# Nanobody variants against a DUF2283 domain-containing protein

The target was a DUF2283 domain-containing protein from Alphaproteobacteria.

Target sequence: MIVEYSNRDGLRLTDPEDFRKFKVLLKGAFGTTRPYIDGLIFVDDDNALVGLEVVPALAGTAASVQWRSRFDEMVAAASKHGWIDADSNAIRAHVERQD

Starting nanobody, numbered sequentially along the chain: QVQLVESGGGLVQPGGSLRLSCVASGFTFNTDIFDDMGWFRQAPGKEREGLSRIDGGSRGTTSYSDSVKGRFTISRDNAKNTVYLQMNSLKPEDTAVYYCARRDGDLDGKSTWEYWGQGTQVTVSS

Predicted complex (target, then binder):
């Protein structure tokens, strides 16, 4: 699944049923900038922490009971691999940039 | 050292069945959604084709290529470090070397099939 950000649309979630990837996509002329986004913390230009509560909120109508069970499984697996930041309760994501 | 060893290939008539096995060593299967095992094949003069995959999560989520959907079934046994491919209704076009592969997922979506077996020959002929 992809957490997209643009100045026009704000935060959006795409591919909400793809639990095998998780990334941030900045859409627009951001270059190497790190915009302020509530619920996201940039670690550097290419990496961010996404608050775990942000993702279900963005899923909206896709957040069925089945979806939530799969998301919880993804988070549990990510924690085992060291991809969860416990202090911020957030998941690590690679940042992609699309002009 | 991670090793994958396929077995169960051979000669079979059209419409027949085979069950391939792939035994992993040097690691234990993960039980999470980021551990993919898969089957591929390559016929002479053709590009390698992905056939099926299965993850290590509690659901064991699978995917199949259109060429084998409904005829082939992937399964895994984590206690035996083994993945299987049940091949039914075999056709002459299924003749190929069959490869087992493993992919460690990551969250950036750039994971690749890093570990490969040596392959097992399957021949479907009258």
């Amino acid at each position: 699944m992809i957490v997209e950000y643009s100045n026009r649309d704000g935060l959006r979630l795409t591919d909400p049923e793809d639990f095998r990837k998780f990334k941030v996509l900045l859409k627009g002329a951001f270059g190497t900038t790190r915009p302020y986004i509530d619920g996201l913390i940039f670690v550097d230009d290419d990496n961010a922490l996404v608050g775990l509560e942000v993702v279900p909120a963005l899923a909206g109508t896709a957040a069925s009971v089945q979806w939530r069970s799969r998301f919880d499984e993804m988070v549990a697996a990510a924690s085992k691999h060291g991809w969860i930041d416990a202090d911020s309760n957030a998941i690590r994501a690679h940042v992609e940039r699309q002009d | 050292q991670v090793q994958l060893v396929e077995s169960g290939g051979g000669l079979v008539q059209p419409g027949g069945s085979l069950r391939l096995s792939c035994v992993a060593s040097g690691f234990t299967f993960n039980t999470d959604i980021f551990d993919d095992m898969g089957w591929f094949r390559q016929a002479p003069g053709k590009e390698r084709e992905g056939l099926s995959r299965i993850d290590g999560g509690s659901r064991g989520t699978t995917s199949y290529s259109d060429s084998v959907k409904g005829r082939f079934t992937i399964s895994r046994d984590n206690a035996k470090n083994t993945v299987y491919l049940q091949m039914n209704s075999l056709k002459p076009e299924d003749t190929a070397v069959y490869y087992c592969a493993r992919r460690d997922g990551d969250l950036d979506g750039k994971s690749t099939w890093e570990y490969w077996g040596q392959g097992t020959q399957v021949t479907v002929s009258s």

All structures and binding effects described here were predicted by computation, not measured in a laboratory.

## 1. F34->N

The first swap, F34->N, replaced a phenylalanine in the binder's CDR1 that lay against target residues R20, M74, A77, H81 and W83. The predicted effect was strongly negative, and the starting design remained the running best. The variant could not be placed reliably on the target, probably because a small polar amide cannot cover this largely nonpolar patch.

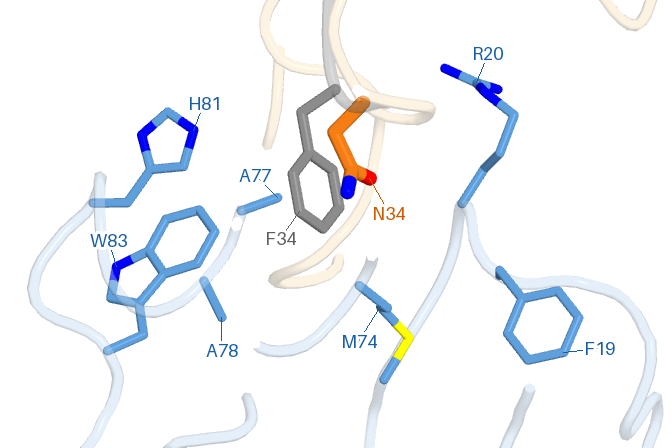
The F34->N swap, with the old side chain in gray, the new one in orange and target residues, including R20, M74 and W83, in blue. Here and below, any dashes link polar atoms that lie close in one sampled model; a bond that most other predictions lack is treated as absent in the text.

## 2. D36->S and G109->L

D36->S removed a CDR1 carboxylate that formed a salt bridge with target R20, while G109->L enlarged a CDR3 residue with no lasting target contact. Together they were predicted to diminish binding greatly, and neither was kept. No dependable model of the complex emerged. Loss of the salt bridge is a plausible cause, although replacing a flexible glycine could also have distorted CDR3.

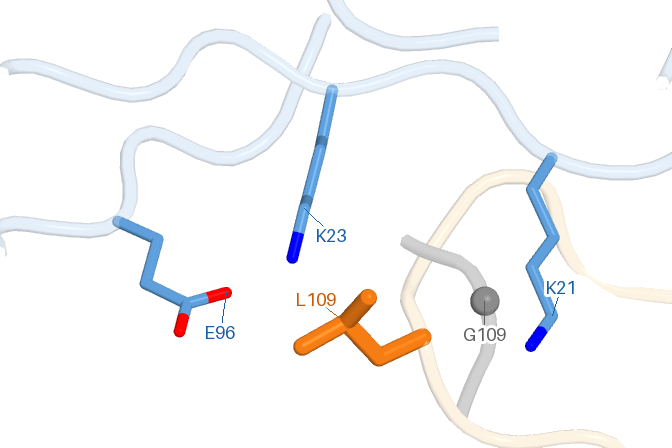
G109->L, shown with target K21, K23 and E96.

## 3. I33->K and F34->G

This variant combined I33->K, at an isoleucine touching target F19, E73 and M74, with F34->G, which removed the neighbouring ring from its patch around target A77 and W83. The pair was predicted to be very harmful and was dropped. The binding geometry became uncertain. A charge in place of one hydrophobic side chain and a gap in place of the other likely undermined CDR1 packing, though their shares could not be separated.

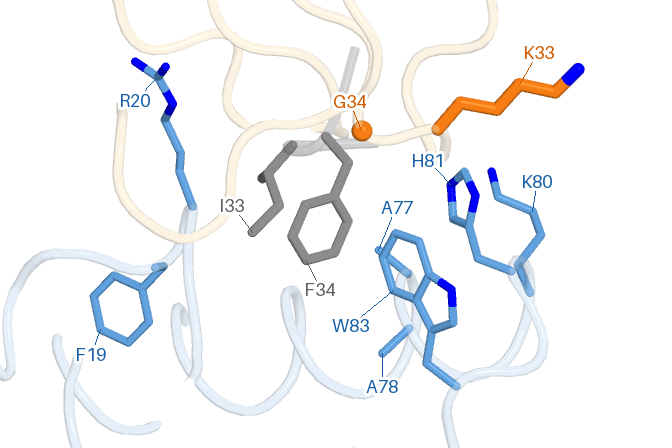
I33->K and F34->G laid onto the earlier design's pose, near target F19, R20, A77, H81 and W83.

## 4. D35->V and R59->H

D35->V altered a CDR1 residue without a persistent target contact. R59->H replaced a CDR2 arginine that hydrogen-bonded to target S69 and formed a salt bridge with target E73, but also pressed against the target's like-charged R70. The predicted effect was positive, and the variant became the running best.

Binder H59 retained only the packing against R70, and V35 still had no regular partner. Elsewhere, binder T31 gained a backbone hydrogen bond to target K80, while binder D32 lost its salt bridge to K80 and its contact with target A77. A mostly neutral histidine may have relieved repulsion from R70, but an indirect contribution from V35 could not be excluded.

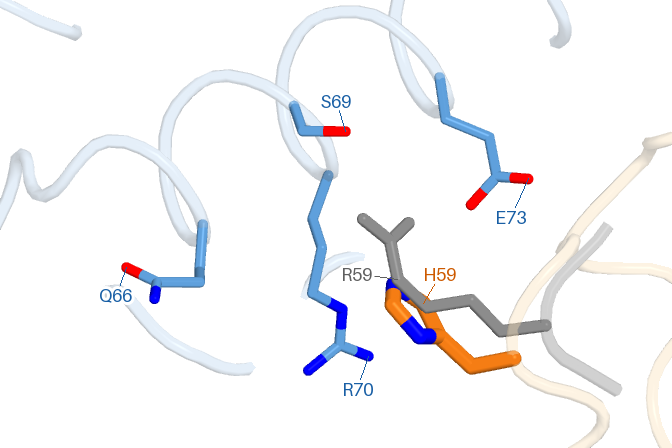
R59->H beside target Q66, S69, R70 and E73.

## 5. F34->L

F34->L put an aliphatic side chain where the binder's ring now met target R20, M74, A77, A78 and W83. The swap was predicted to diminish binding and was not retained. Of those partners, leucine reached only A77 and W83, although binder L107 picked up a contact with target M74. Hydrophobicity alone was apparently insufficient without the breadth of the ring.

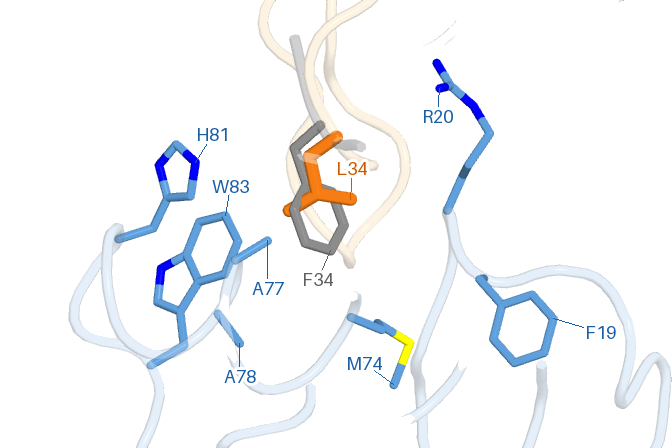
F34->L among target R20, M74, A77, A78 and W83.

## 6. D106->M

In CDR3, D106->M replaced an aspartate resting against target W83. The predicted effect was negative, so the aspartate stayed. Methionine only grazed target R20, K21 and W83, suggesting that a longer, more flexible side chain did not settle where the compact one had.

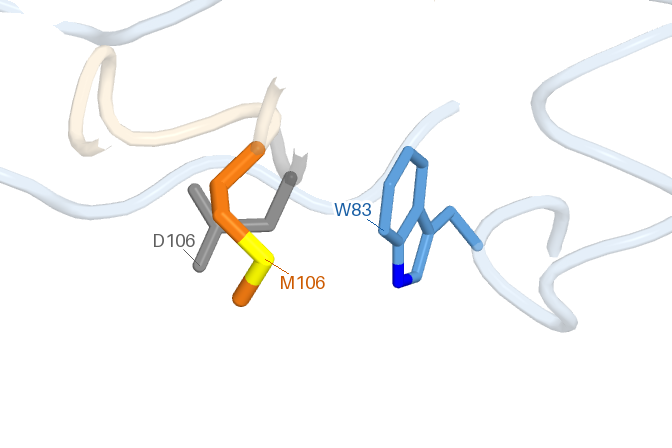
D106->M next to target W83.

## 7. D32->Y

D32->Y exchanged a CDR1 aspartate, hydrogen-bonded to target H81, for tyrosine. Predicted binding fell sharply, leaving the running best unchanged. The modelled complex was too uncertain to interpret, but the bulky ring may have both broken the hydrogen bond and crowded the target helix.

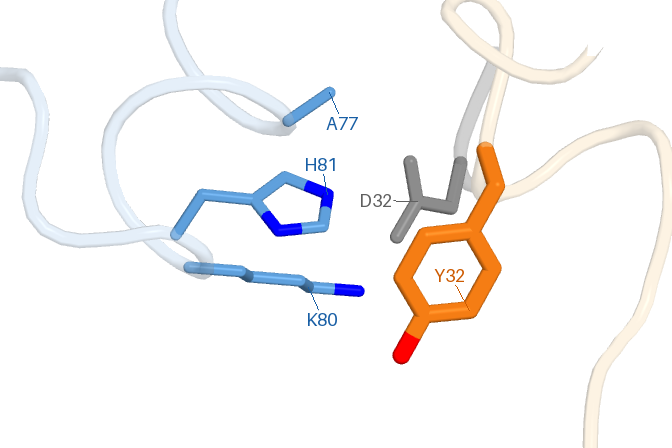
D32->Y with target A77, K80 and H81.

## 8. D106->T and L107->I

D106->T and L107->I changed adjacent CDR3 residues. Both had touched target W83, and the leucine also contacted target I91 and made a backbone-to-backbone hydrogen bond with target F22. The combination was predicted to be harmful and was set aside.

Binder T106 hardly reached W83. Binder I107 lay against target W83, I91 and R92, but its backbone now paired with target H94 instead of F22, and binder T31 lost its bond to target K80. Threonine and isoleucine both branch close to the backbone, which may have shifted the loop along the target's strands.

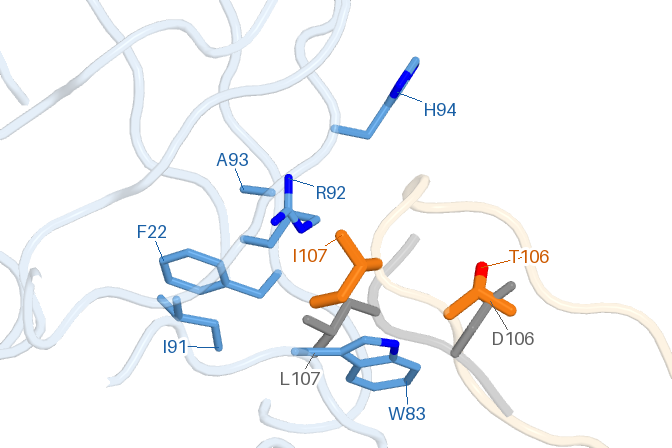
D106->T and L107->I near target F22, W83, I91, R92 and H94.

## 9. D36->W and G57->Y

D36->W replaced the binder's salt-bridge partner for target R20, and G57->Y added a ring at a CDR2 glycine that only brushed target E73. The predicted effect was severely negative, and both swaps were discarded. No credible binding arrangement was found. The lost charge pair, the added bulk at either site, or both could have been responsible.

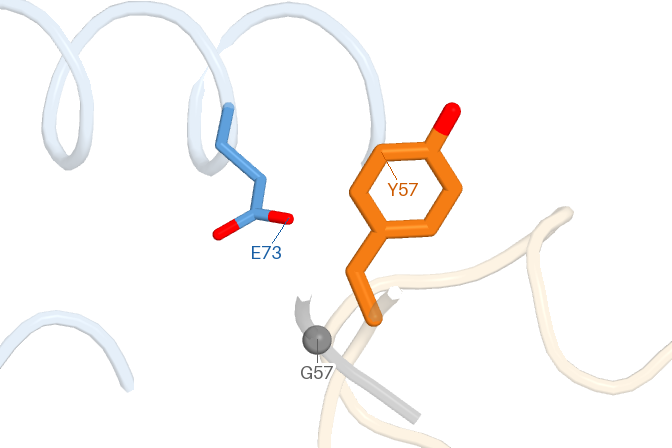
G57->Y beside target E73, with the variant laid onto the earlier design's pose.

## 10. D36->P

D36->P removed the same salt bridge to target R20, this time with no accompanying swap. It was predicted to be highly harmful, and the binder kept D36. The complex again lacked a reliable geometry. Every variant at this position had lost the carboxylate, which pointed to the charge pair, although proline may also have strained the backbone.

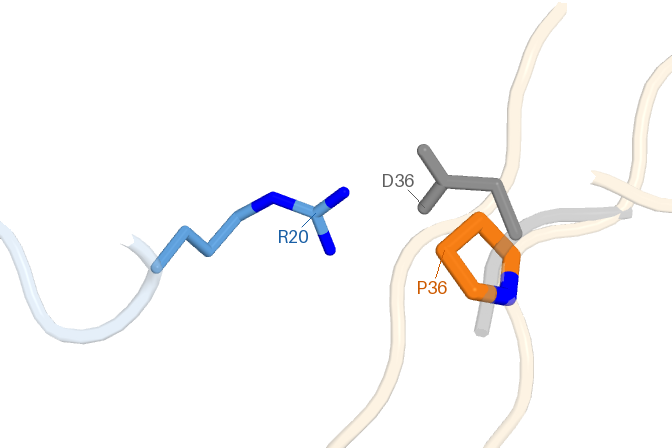
D36->P laid onto the earlier design's pose, with target R20.

## 11. L107->V

L107->V shortened the CDR3 leucine that sat against target W83 and I91 and paired its backbone with target F22. Predicted binding was greatly diminished, so leucine was retained. The variant had no trustworthy placement from which to read contacts. Valine may have been too short to fill the site, which would fit the milder loss in the variant carrying isoleucine, although that one also changed binder D106.

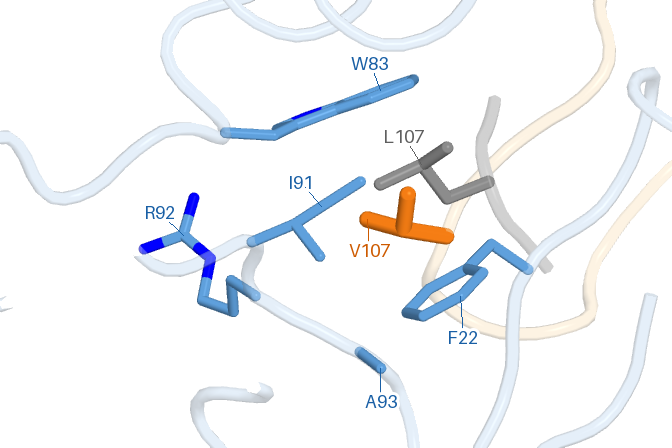
L107->V with target F22, W83, I91, R92 and A93.

## 12. D106->L

D106->L placed a branched hydrocarbon at the binder aspartate adjoining target W83. A large negative effect was predicted, and the swap was rejected. No well-defined complex was obtained. Taken with the methionine and threonine variants, this suggested that aspartate's shape or charge suited the loop, but the contacts did not explain why leucine fared worst.

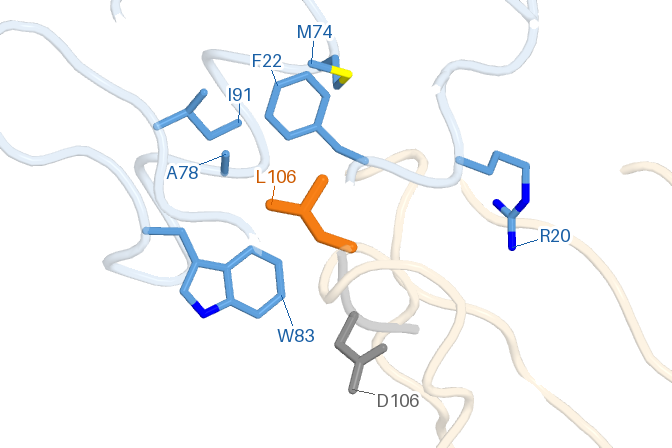
D106->L amid target R20, F22, M74, A78, W83 and I91.

## 13. N30->S

N30->S shortened a CDR1 residue that had no consistent contact with the target. The swap was predicted to boost binding substantially, and it joined D35->V and R59->H in the running best.

Binder S30 itself made only glancing contact with target E73. However, binder T31 gained further hydrogen bonding to target K80, binder D32 and F34 both settled against target H81, and binder R53 no longer sat close to the like-charged target R20. The benefit was therefore probably indirect, with the smaller residue letting CDR1 seat more closely on the helix.

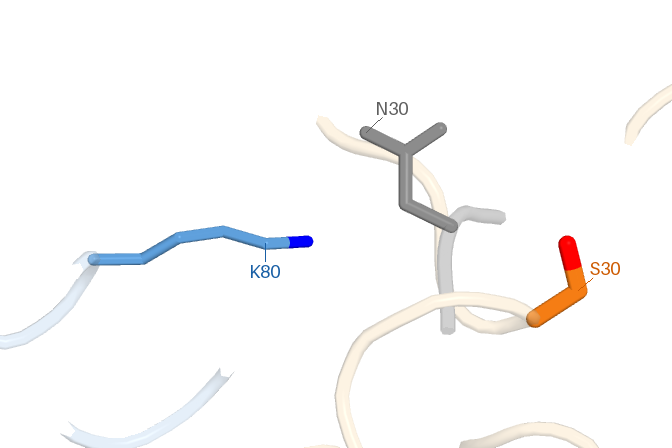
N30->S, shown with target K80.

## 14. I33->F and H59->G

I33->F enlarged a binder residue that nestled against target F19, E73 and M74 and made a backbone hydrogen bond to target R20. H59->G removed the binder side chain that leaned on target R70 and was now hydrogen-bonded to it. The pair was predicted to diminish binding severely and was not carried forward. The binder's position became uncertain, so crowding at position 33 and loss of the R70 contact both remained possible causes.

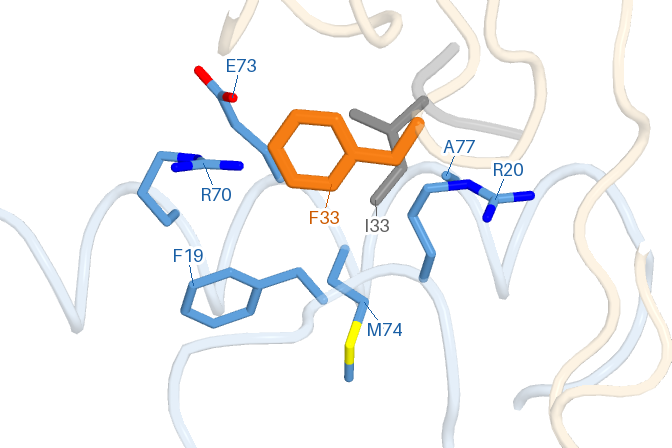
I33->F among target F19, R20, R70, E73, M74 and A77.

## 15. T31->S and D108->I

T31->S removed a methyl group from the CDR1 residue hydrogen-bonded to target K80. D108->I replaced a CDR3 aspartate that touched target H94 and made a backbone hydrogen bond to target K23. The predicted effect was strongly negative, and the running best stood.

Binder S31 preserved the bonds to K80. Binder I108 still met H94 but lost the bond to K23, and binder F34 lost contact with target M74. This pattern hinted that position 108 mattered more, though neither swap was tested alone.

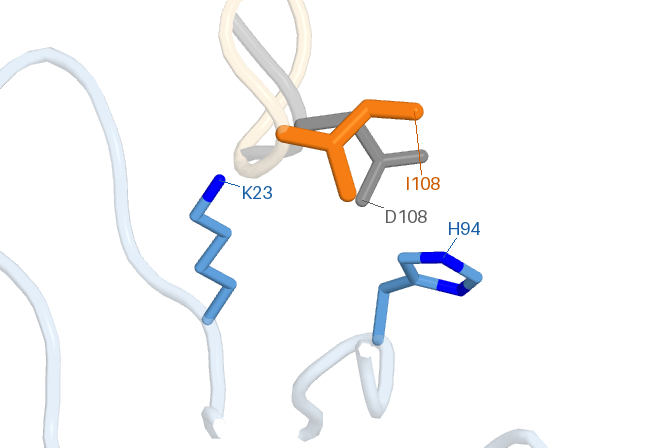
D108->I with target K23 and H94.

## 16. T31->D

T31->D introduced a negative charge at the binder threonine that held target K80 through backbone and side-chain hydrogen bonds. The swap was predicted to be harmful, and threonine was kept. Only the backbone bond survived, and no salt bridge formed. The carboxylate was presumably poorly oriented to pair with the lysine despite their opposite charges.

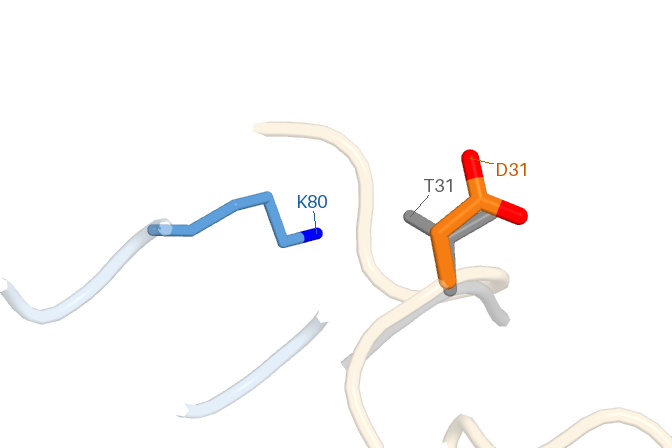
T31->D beside target K80.

## What the predictions favored

The best design overall was variant 13, carrying N30->S, D35->V and R59->H. It was predicted to bind far better than the start, with moderate confidence in its modelled interface.

Final sequence: QVQLVESGGGLVQPGGSLRLSCVASGFTFSTDIFVDMGWFRQAPGKEREGLSRIDGGSHGTTSYSDSVKGRFTISRDNAKNTVYLQMNSLKPEDTAVYYCARRDGDLDGKSTWEYWGQGTQVTVSS

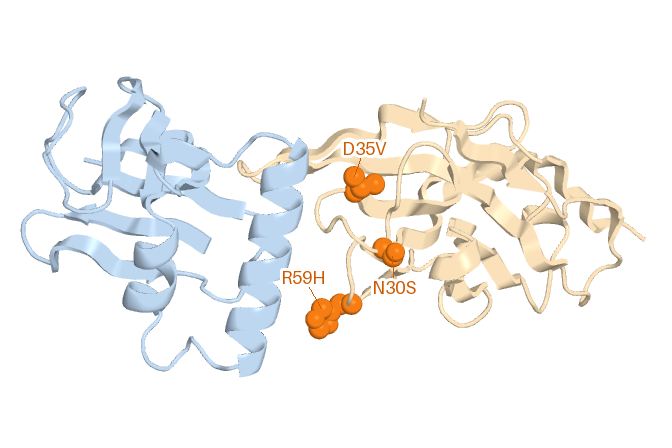
The final complex, with the target in pale blue, the binder in pale orange and the side chains that differ from the start as orange spheres.

The predictions favored a hydrophobic core built from binder I33, F34 and L107. Isoleucine lay against target F19 and M74, and the broad aromatic ring spanned target R20, M74, A77, A78, H81 and W83. Leucine reached target W83 and I91 while its backbone paired with target F22. Smaller or polar residues at position 34, and valine at 107, were disfavored.

Around this core, the preferred binder had short polar side chains: D36 for the salt bridge to target R20, T31 for target K80, D32 for target H81, D106 against target W83, and D108 by target K23 and H94. Serine was favored over asparagine at position 30. Histidine rather than arginine opposite target R70 was also favored, though only tested together with V35. Every variant that put a bulky or hydrophobic residue in place of one of the binder's interface aspartates was predicted to bind less well, even where the target neighbour was aromatic.